The binder covers a surface of a response regulatory domain-containing protein from Verrucomicrobiota, formed by several loops, both ends of the chain and parts of two helices. The patch mixes exposed hydrophobic side chains with backbone groups available for hydrogen bonding.

Target sequence: MTKPLALVFYENLLPGSQIINRLTDLNYRVLSFHDSYLIEDQAEREKPLVVIADLTSRKTDVCAAIKKLKENPATQHVPVLAFTSQKNVELQTAAREAGATLVASDTVILDQLPQLLEQALHLD

Starting binder, an 83-residue minibinder: MSEEEREFERIRRLIEEGRREEAAEALRSFAEKFEREYGSDSLLAAYLALRVIRLLETGSLDFAALEWELENAKILIEIAAEQ

Co-folded model of the target and the binder:
């Protein structure tokens, strides 16, 4: 029996590994990686139900990667659940402008992951 | 092949043939029947089916993207039906 696939980009072990554990507990297959520039190619290849993206990155511009995903006709329909620190309002705003389906804080995504997944899967 | 699988194959063929309105109506009927048989426990699966219906009705996505979404909807519905 096939499990739904979540594609997870993160650089920070916390909360990244905790999100993976929660997704596994929710019976998702998880493919994770640490280079946000792979998001578009991996989404097109693996056809995930949802992309979860850690906006906090020292190496890459994650919002630019989200924008590319949403500008590609093959992947633009894939919902993106982005997260970062509650304090990083500028990054949260940029992610929404890049096309993220939902933007959550680290605390909220950990506490409410099932609800956020359900909400992101709705067409907004 | 289960009844759900047969219906999804029929819907896939309708989409492939460009008959998107017929596919959307078939999915809507399926989602209504599924909700009656399995109740509120199928709410996530029903929402995903309605998501694919909306995507079909807007006409903004090509066949490959719609097939991608339909396959994910099928997976969620099958999981919900086994609960």

Every structure here is a model, and every statement about binding rests on a computed assessment of the interface, not on a measurement.

The binder faces the target with its third and fourth helices and the loop between them. On the third, Leu44, Tyr47 and Leu48 lie against target Glu118, Leu121, His122 and Leu49. On the fourth, Trp68 sits among target Ala43, Glu44, Lys47, Pro48, His77 and Val78. Each step alters the binder and is compared with the reference, the best design up to that point.

After arginine 54 to lysine, in the third helix, the predicted affinity for the target is far lower. Arg54 only grazes target Leu123, yet the variant has no reliable bound pose. Lysine keeps the charge but offers less reach and fewer hydrogen-bond donors, which may matter, although so faint a contact does not explain the loss.

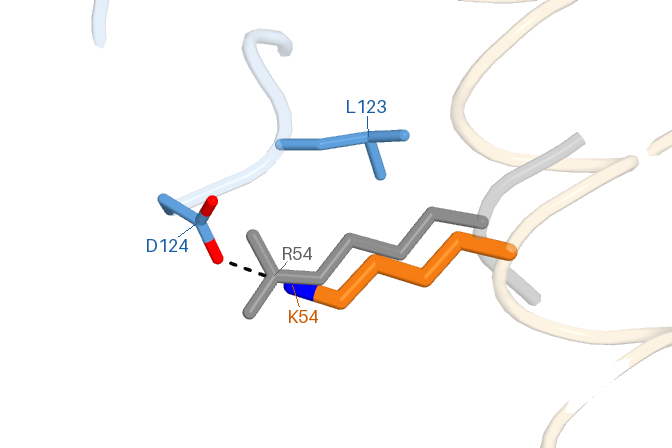
Arginine 54 to lysine near target Leu123 and Asp124, with the old side chain gray, the new one orange and target residues blue, as in all close-ups. Only one of the repeated predictions is pictured each time, with dashes for its possible hydrogen bonds; only those that persist from model to model count as bonds in the text.

Leucine 48 to methionine, also in the third helix, places the design far above the reference in predicted binding. Leucine rests against target Leu49 alone, whereas methionine reaches Leu121 too, probably because its longer, flexible chain can span both hydrophobic residues. Binder Asn72 gains a hydrogen bond to the backbone of target Lys47, while binder Arg51 loses one to that of Leu121. This variant becomes the reference.

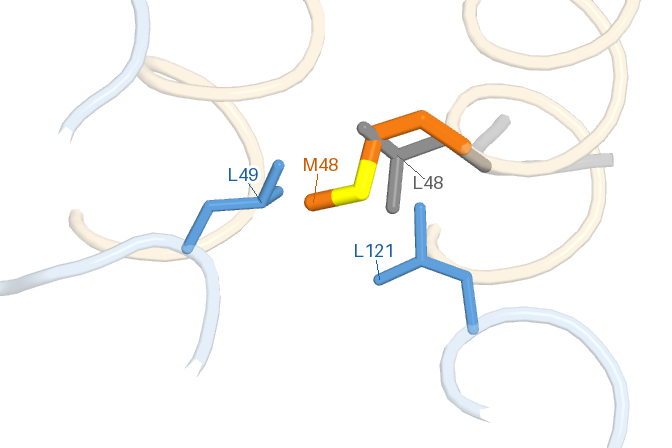
Leucine 48 to methionine, with target Leu49 and Leu121.

For isoleucine 79 to valine, late in the fourth helix, the computed consequence is a gain in complex formation. Isoleucine lies against target Met1 in the reference, while valine only brushes Thr2, Pro4 and Asn27. A smaller side chain may sit more easily beside the target's N-terminus, but the contacts give no clear reason. The change is kept.

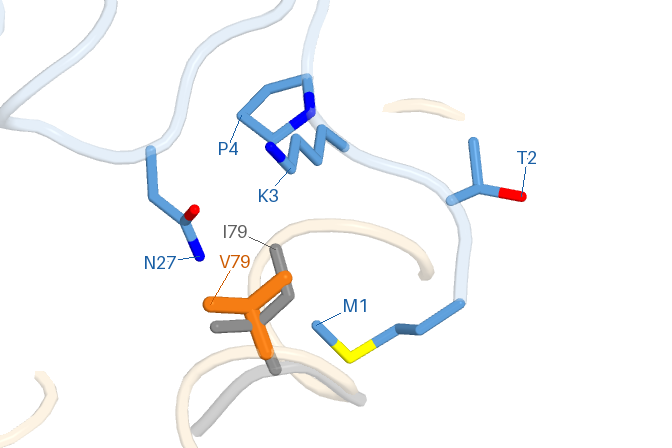
Isoleucine 79 to valine, with target Met1, Thr2, Lys3, Pro4 and Asn27.

The asparagine 72 to tyrosine variant shows much poorer predicted binding and cannot be placed with confidence. From the fourth helix, Asn72 hydrogen-bonds to the backbone of target Lys47 and Pro48 and touches Leu49. A bulky ring is unlikely to reproduce the close fit of that small amide.

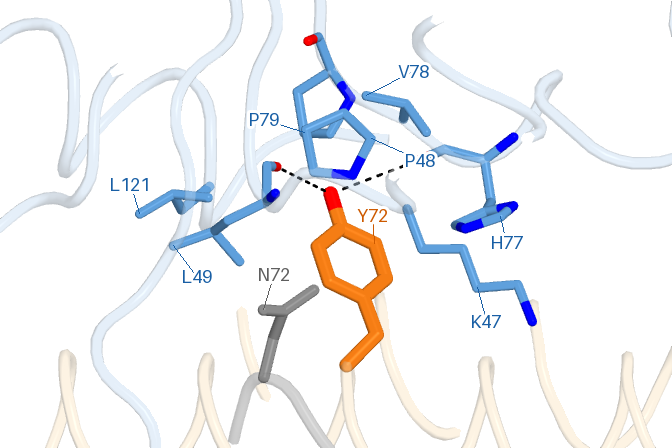
Asparagine 72 to tyrosine, with target residues including Lys47, Pro48 and Leu49.

After leucine 61 to tyrosine together with asparagine 72 to aspartate, the predicted affinity is far lower, with no dependable pose. Leu61, in the connecting loop, normally rests on target His77. Aspartate matches asparagine in size but cannot donate hydrogen bonds to backbone carbonyls, a plausible cause, though this step does not separate the two changes.

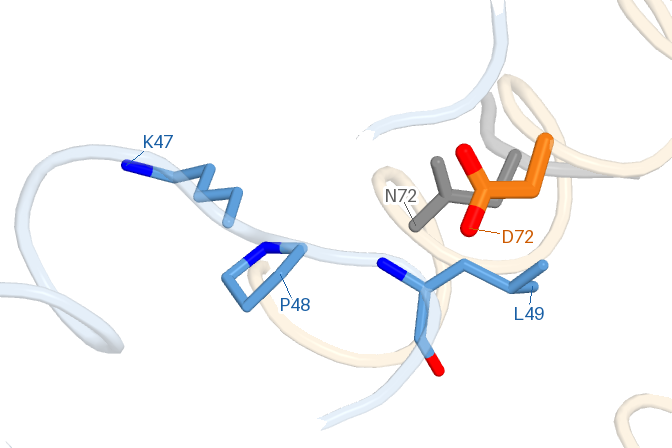
Asparagine 72 to aspartate, laid onto the earlier design's pose, with target Lys47, Pro48 and Leu49.

Asparagine 72 to tyrosine combined with leucine 76 to phenylalanine falls far below the reference in modelled binding, and its placement is uncertain. Leu76 of the fourth helix ordinarily contacts target Pro4 and Leu49. Tyr72 alone already has this effect, so little can be inferred about the phenylalanine.

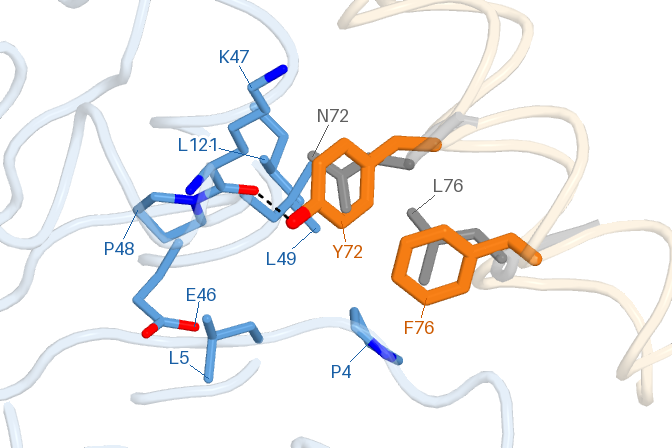
Asparagine 72 to tyrosine and leucine 76 to phenylalanine, with target residues including Pro4, Lys47, Pro48 and Leu49.

Glutamate 82 to methionine, near the binder's C-terminus, makes essentially no difference to predicted complex formation. Both side chains lie against target Met1, suggesting that this peripheral contact is indifferent to charge. Glu82 stays.

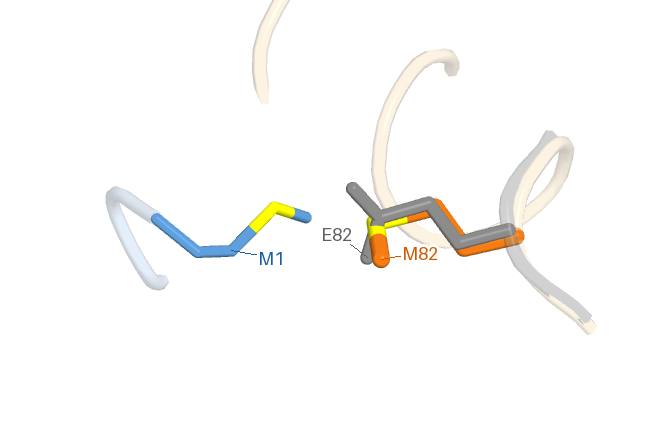
Glutamate 82 to methionine, with target Met1.

The methionine 48 to phenylalanine variant shows much poorer computed binding. The contacts with target Leu49 and Leu121 give way to a model with no trustworthy pose. Hydrophobicity alone is evidently insufficient, and a rigid ring may not fit where methionine can bend.

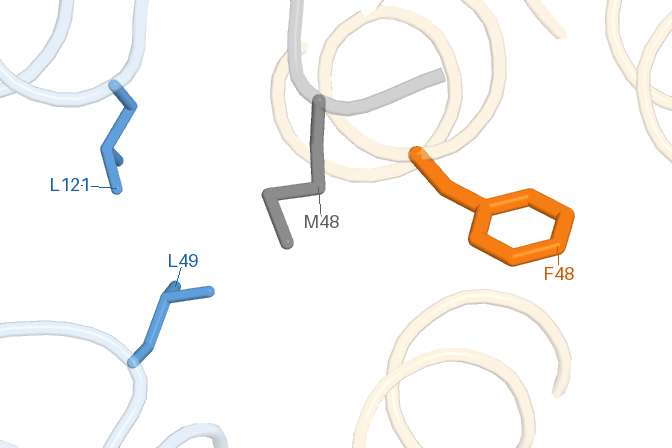
Methionine 48 to phenylalanine, with target Leu49 and Leu121.

After isoleucine 75 to glutamate, in the fourth helix, the expected affinity is far lower and no convincing complex forms. Ile75 covers target Thr2, Lys3 and Pro4. Despite the nearby lysine, a carboxylate is probably a poor substitute for this nonpolar packing.

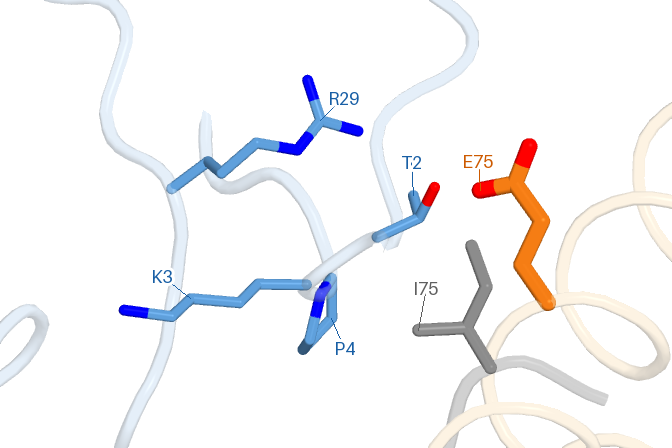
Isoleucine 75 to glutamate, with target Thr2, Lys3, Pro4 and Arg29.

Methionine 48 to valine places the design below the reference in predicted binding. Valine loses target Leu49 and scarcely reaches Leu121. Taken with leucine and phenylalanine, it suggests that this position needs both length and flexibility, and Met48 remains.

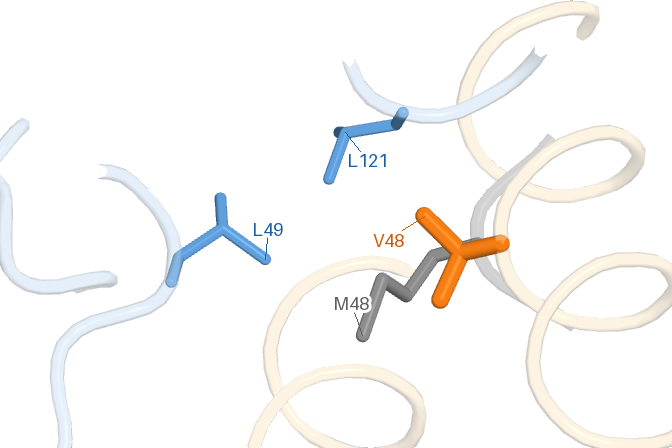
Methionine 48 to valine, with target Leu49 and Leu121.

Arginine 20 to tyrosine leaves modelled complex formation about the same. The position lies in the second helix, where neither residue makes a lasting contact with the target, and the change is not adopted.

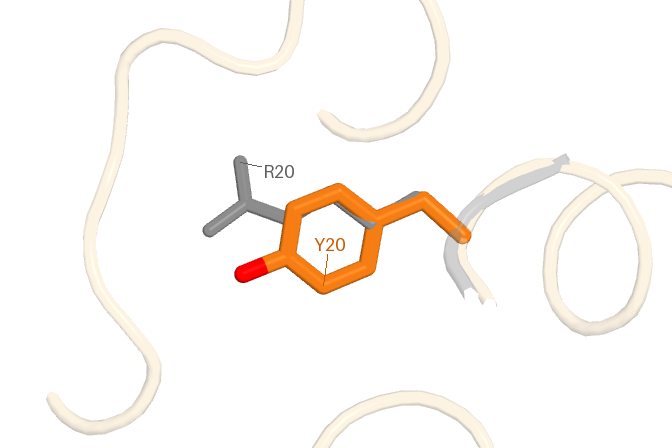
Arginine 20 to tyrosine, with no target residue close enough to be drawn.

The variant pairing alanine 46 to valine with tyrosine 47 to isoleucine shows better predicted binding. Both lie in the third helix, but position 46 has no persistent target contact before or after. Ile47 retains the tyrosine's contacts with target Glu118 and His122 and adds Leu121. That extra hydrophobic packing is a plausible source of the gain, although neither change is tested alone. Both enter the reference.

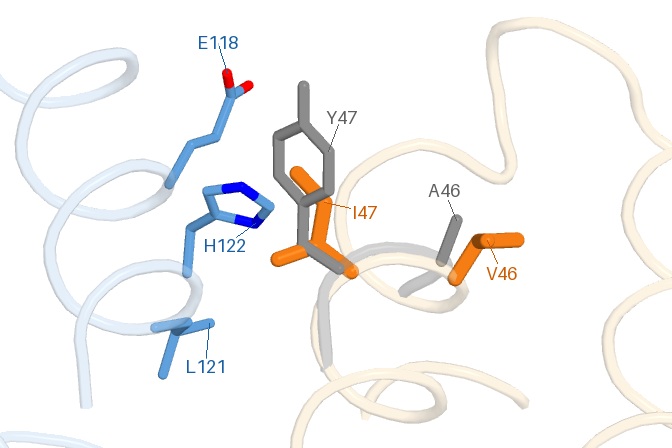
Alanine 46 to valine and tyrosine 47 to isoleucine, with target Glu118, Leu121 and His122.

After glutamate 4 to alanine and alanine 65 to asparagine, the predicted affinity is about the same. Position 4, in the first helix, is off the interface. In the fourth helix, Asn65 keeps alanine's contact with target His77, touches Ala74 and hydrogen-bonds to the backbone of Pro73. Binder Glu82 picks up target Met1, while binder Trp68 loses target Thr75. Neither change is kept.

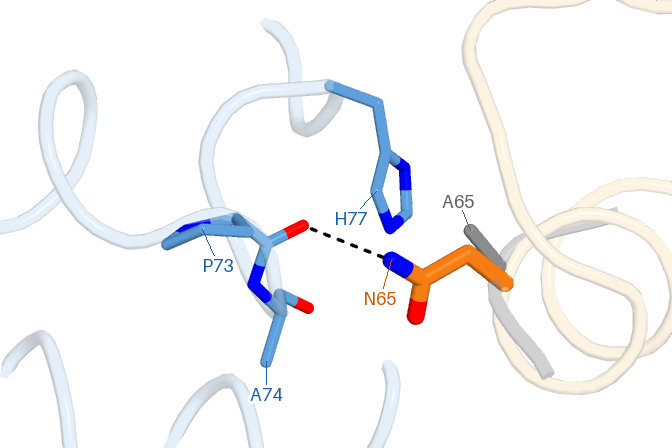
Alanine 65 to asparagine, with target Pro73, Ala74 and His77.

Alanine 65 to asparagine alone also comes out level with the reference in computed binding. It makes the same contacts plus a hydrogen bond to target His77, and binder Trp68 again loses Thr75. The new bonds may only repay that loss and the cost of displacing water from the amide. Ala65 stays.

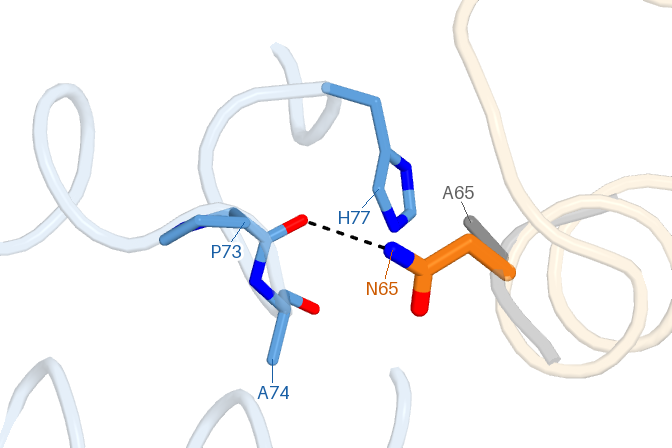
Alanine 65 to asparagine as a single change, with target Pro73, Ala74 and His77.

For leucine 43 to tyrosine with leucine 61 to tyrosine, the predicted consequence is a loss in complex formation. Tyr43, in the third helix, turns a marginal contact with target Glu118 into a fuller one, and Tyr61 still lies on His77. However, binder Arg51 loses its salt bridge to target Asp124, which may outweigh the added packing. Neither tyrosine can be singled out.

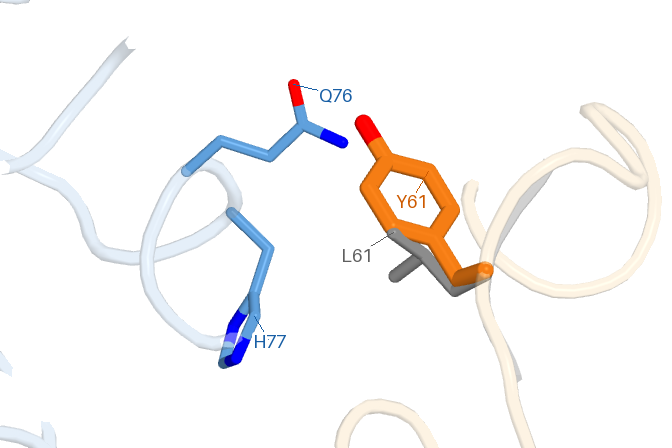
Leucine 61 to tyrosine, with target Gln76 and His77.

The variant with isoleucine 47 to threonine and leucine 61 to lysine shows much poorer predicted binding. Thr47 keeps target Leu121 and His122 but loses Glu118, and Lys61 only skims Gln76 and His77. Binder Arg51 trades its salt bridge with target Asp124 for a backbone hydrogen bond. Both changes put polar groups in place of nonpolar packing, and either could be responsible.

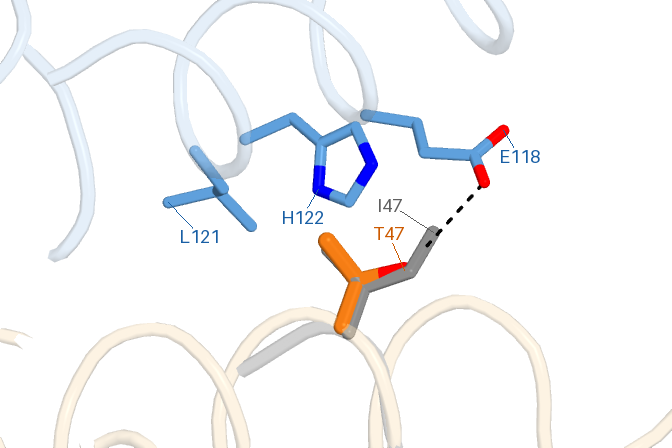
Isoleucine 47 to threonine, with target Glu118, Leu121 and His122.

After leucine 61 to tryptophan and alanine 65 to lysine, the modelled affinity is far lower. Lys65 still touches target His77, but Trp61 holds no stable contact. Binder Met48 loses target Leu121, and binder Arg51 loses Pro79 and the Asp124 salt bridge while gaining a bond to the Leu121 backbone. The two larger residues may together shift the third helix on the target.

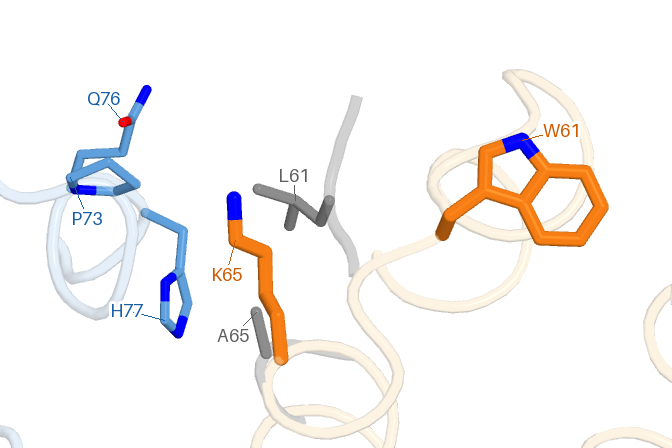
Leucine 61 to tryptophan and alanine 65 to lysine, with target Pro73, Gln76 and His77.

Leucine 43 to valine is level with the reference in predicted binding. Each residue makes only glancing contact with target Glu118, so shortening the side chain probably gives up little. Leu43 is retained.

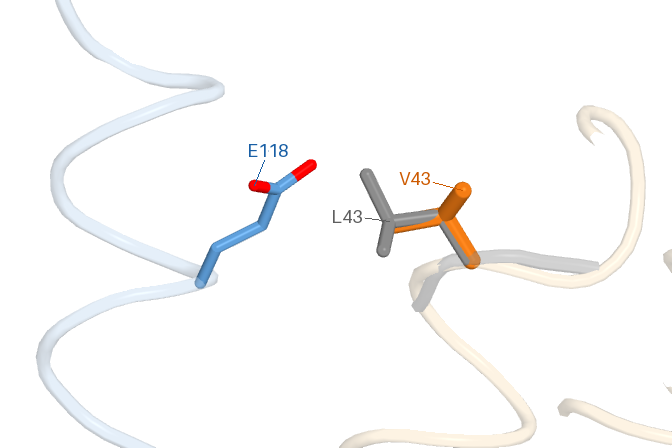
Leucine 43 to valine, with target Glu118.

Glutamate 69 to asparagine, in the fourth helix, makes no appreciable difference to predicted complex formation and is not adopted. Asparagine preserves the hydrogen bond to target His77 but not the packing. Binder Glu82 gains target Met1, and binder Arg51 exchanges the Asp124 salt bridge for bonds to the backbone of target Leu121 and Leu123. Losing that bridge is therefore not always costly.

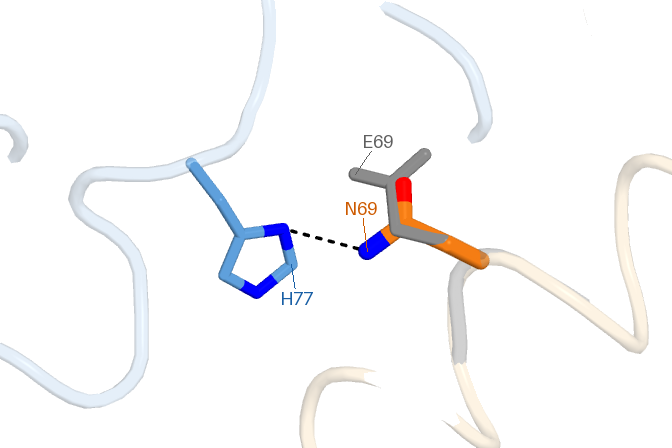
Glutamate 69 to asparagine, with target His77.

The best design carries Val46, Ile47, Met48 and Val79. Its modelled interface is confident, and its predicted binding is far better than that of the starting binder.

Final sequence: MSEEEREFERIRRLIEEGRREEAAEALRSFAEKFEREYGSDSLLAVIMALRVIRLLETGSLDFAALEWELENAKILIEVAAEQ

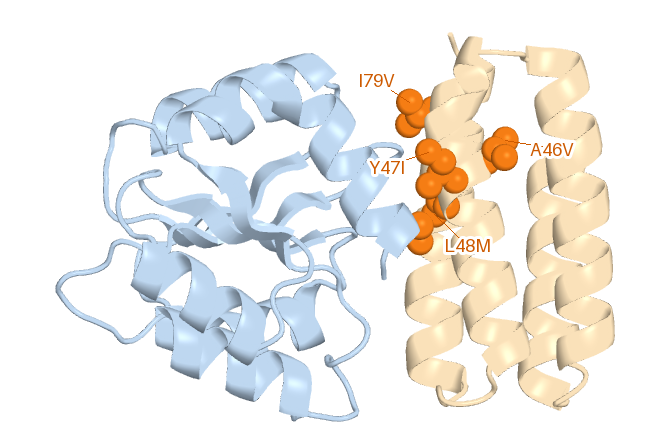
The whole final complex, with the target pale blue, the binder pale orange and side chains that differ from the start as orange spheres.

Against this target, the predictions favor nonpolar coverage of Leu49 and Leu121. Binder position 48 does best with long, flexible methionine, and isoleucine at 47, introduced together with Val46, joins Leu44 on target Leu121. At the target's N-terminus, they favor hydrophobic Ile75 and the smaller valine at 79, with Leu76 bridging target Pro4 and Leu49.

The favored polar contacts are largely to the target's backbone. The small amide of binder Asn72 bonds to target Lys47 and Pro48, as does binder Trp68, which packs extensively but is never varied. In the final model, binder Arg54 bonds to the backbone of target Leu121 and His122 and, like binder Arg51, pairs with Asp124. Binder Leu61, Ala65 and Glu69 surround target His77, and asparagine is tolerated at the latter two.

The predictions argue against phenylalanine or valine at binder position 48, lysine at 54, tyrosine at 72 and glutamate at 75. Aspartate at 72, threonine at 47 and aromatic or charged residues at 61 are also suspect, though they appear only in paired changes. The single changes at 20, 43 and 82 offer no predicted advantage.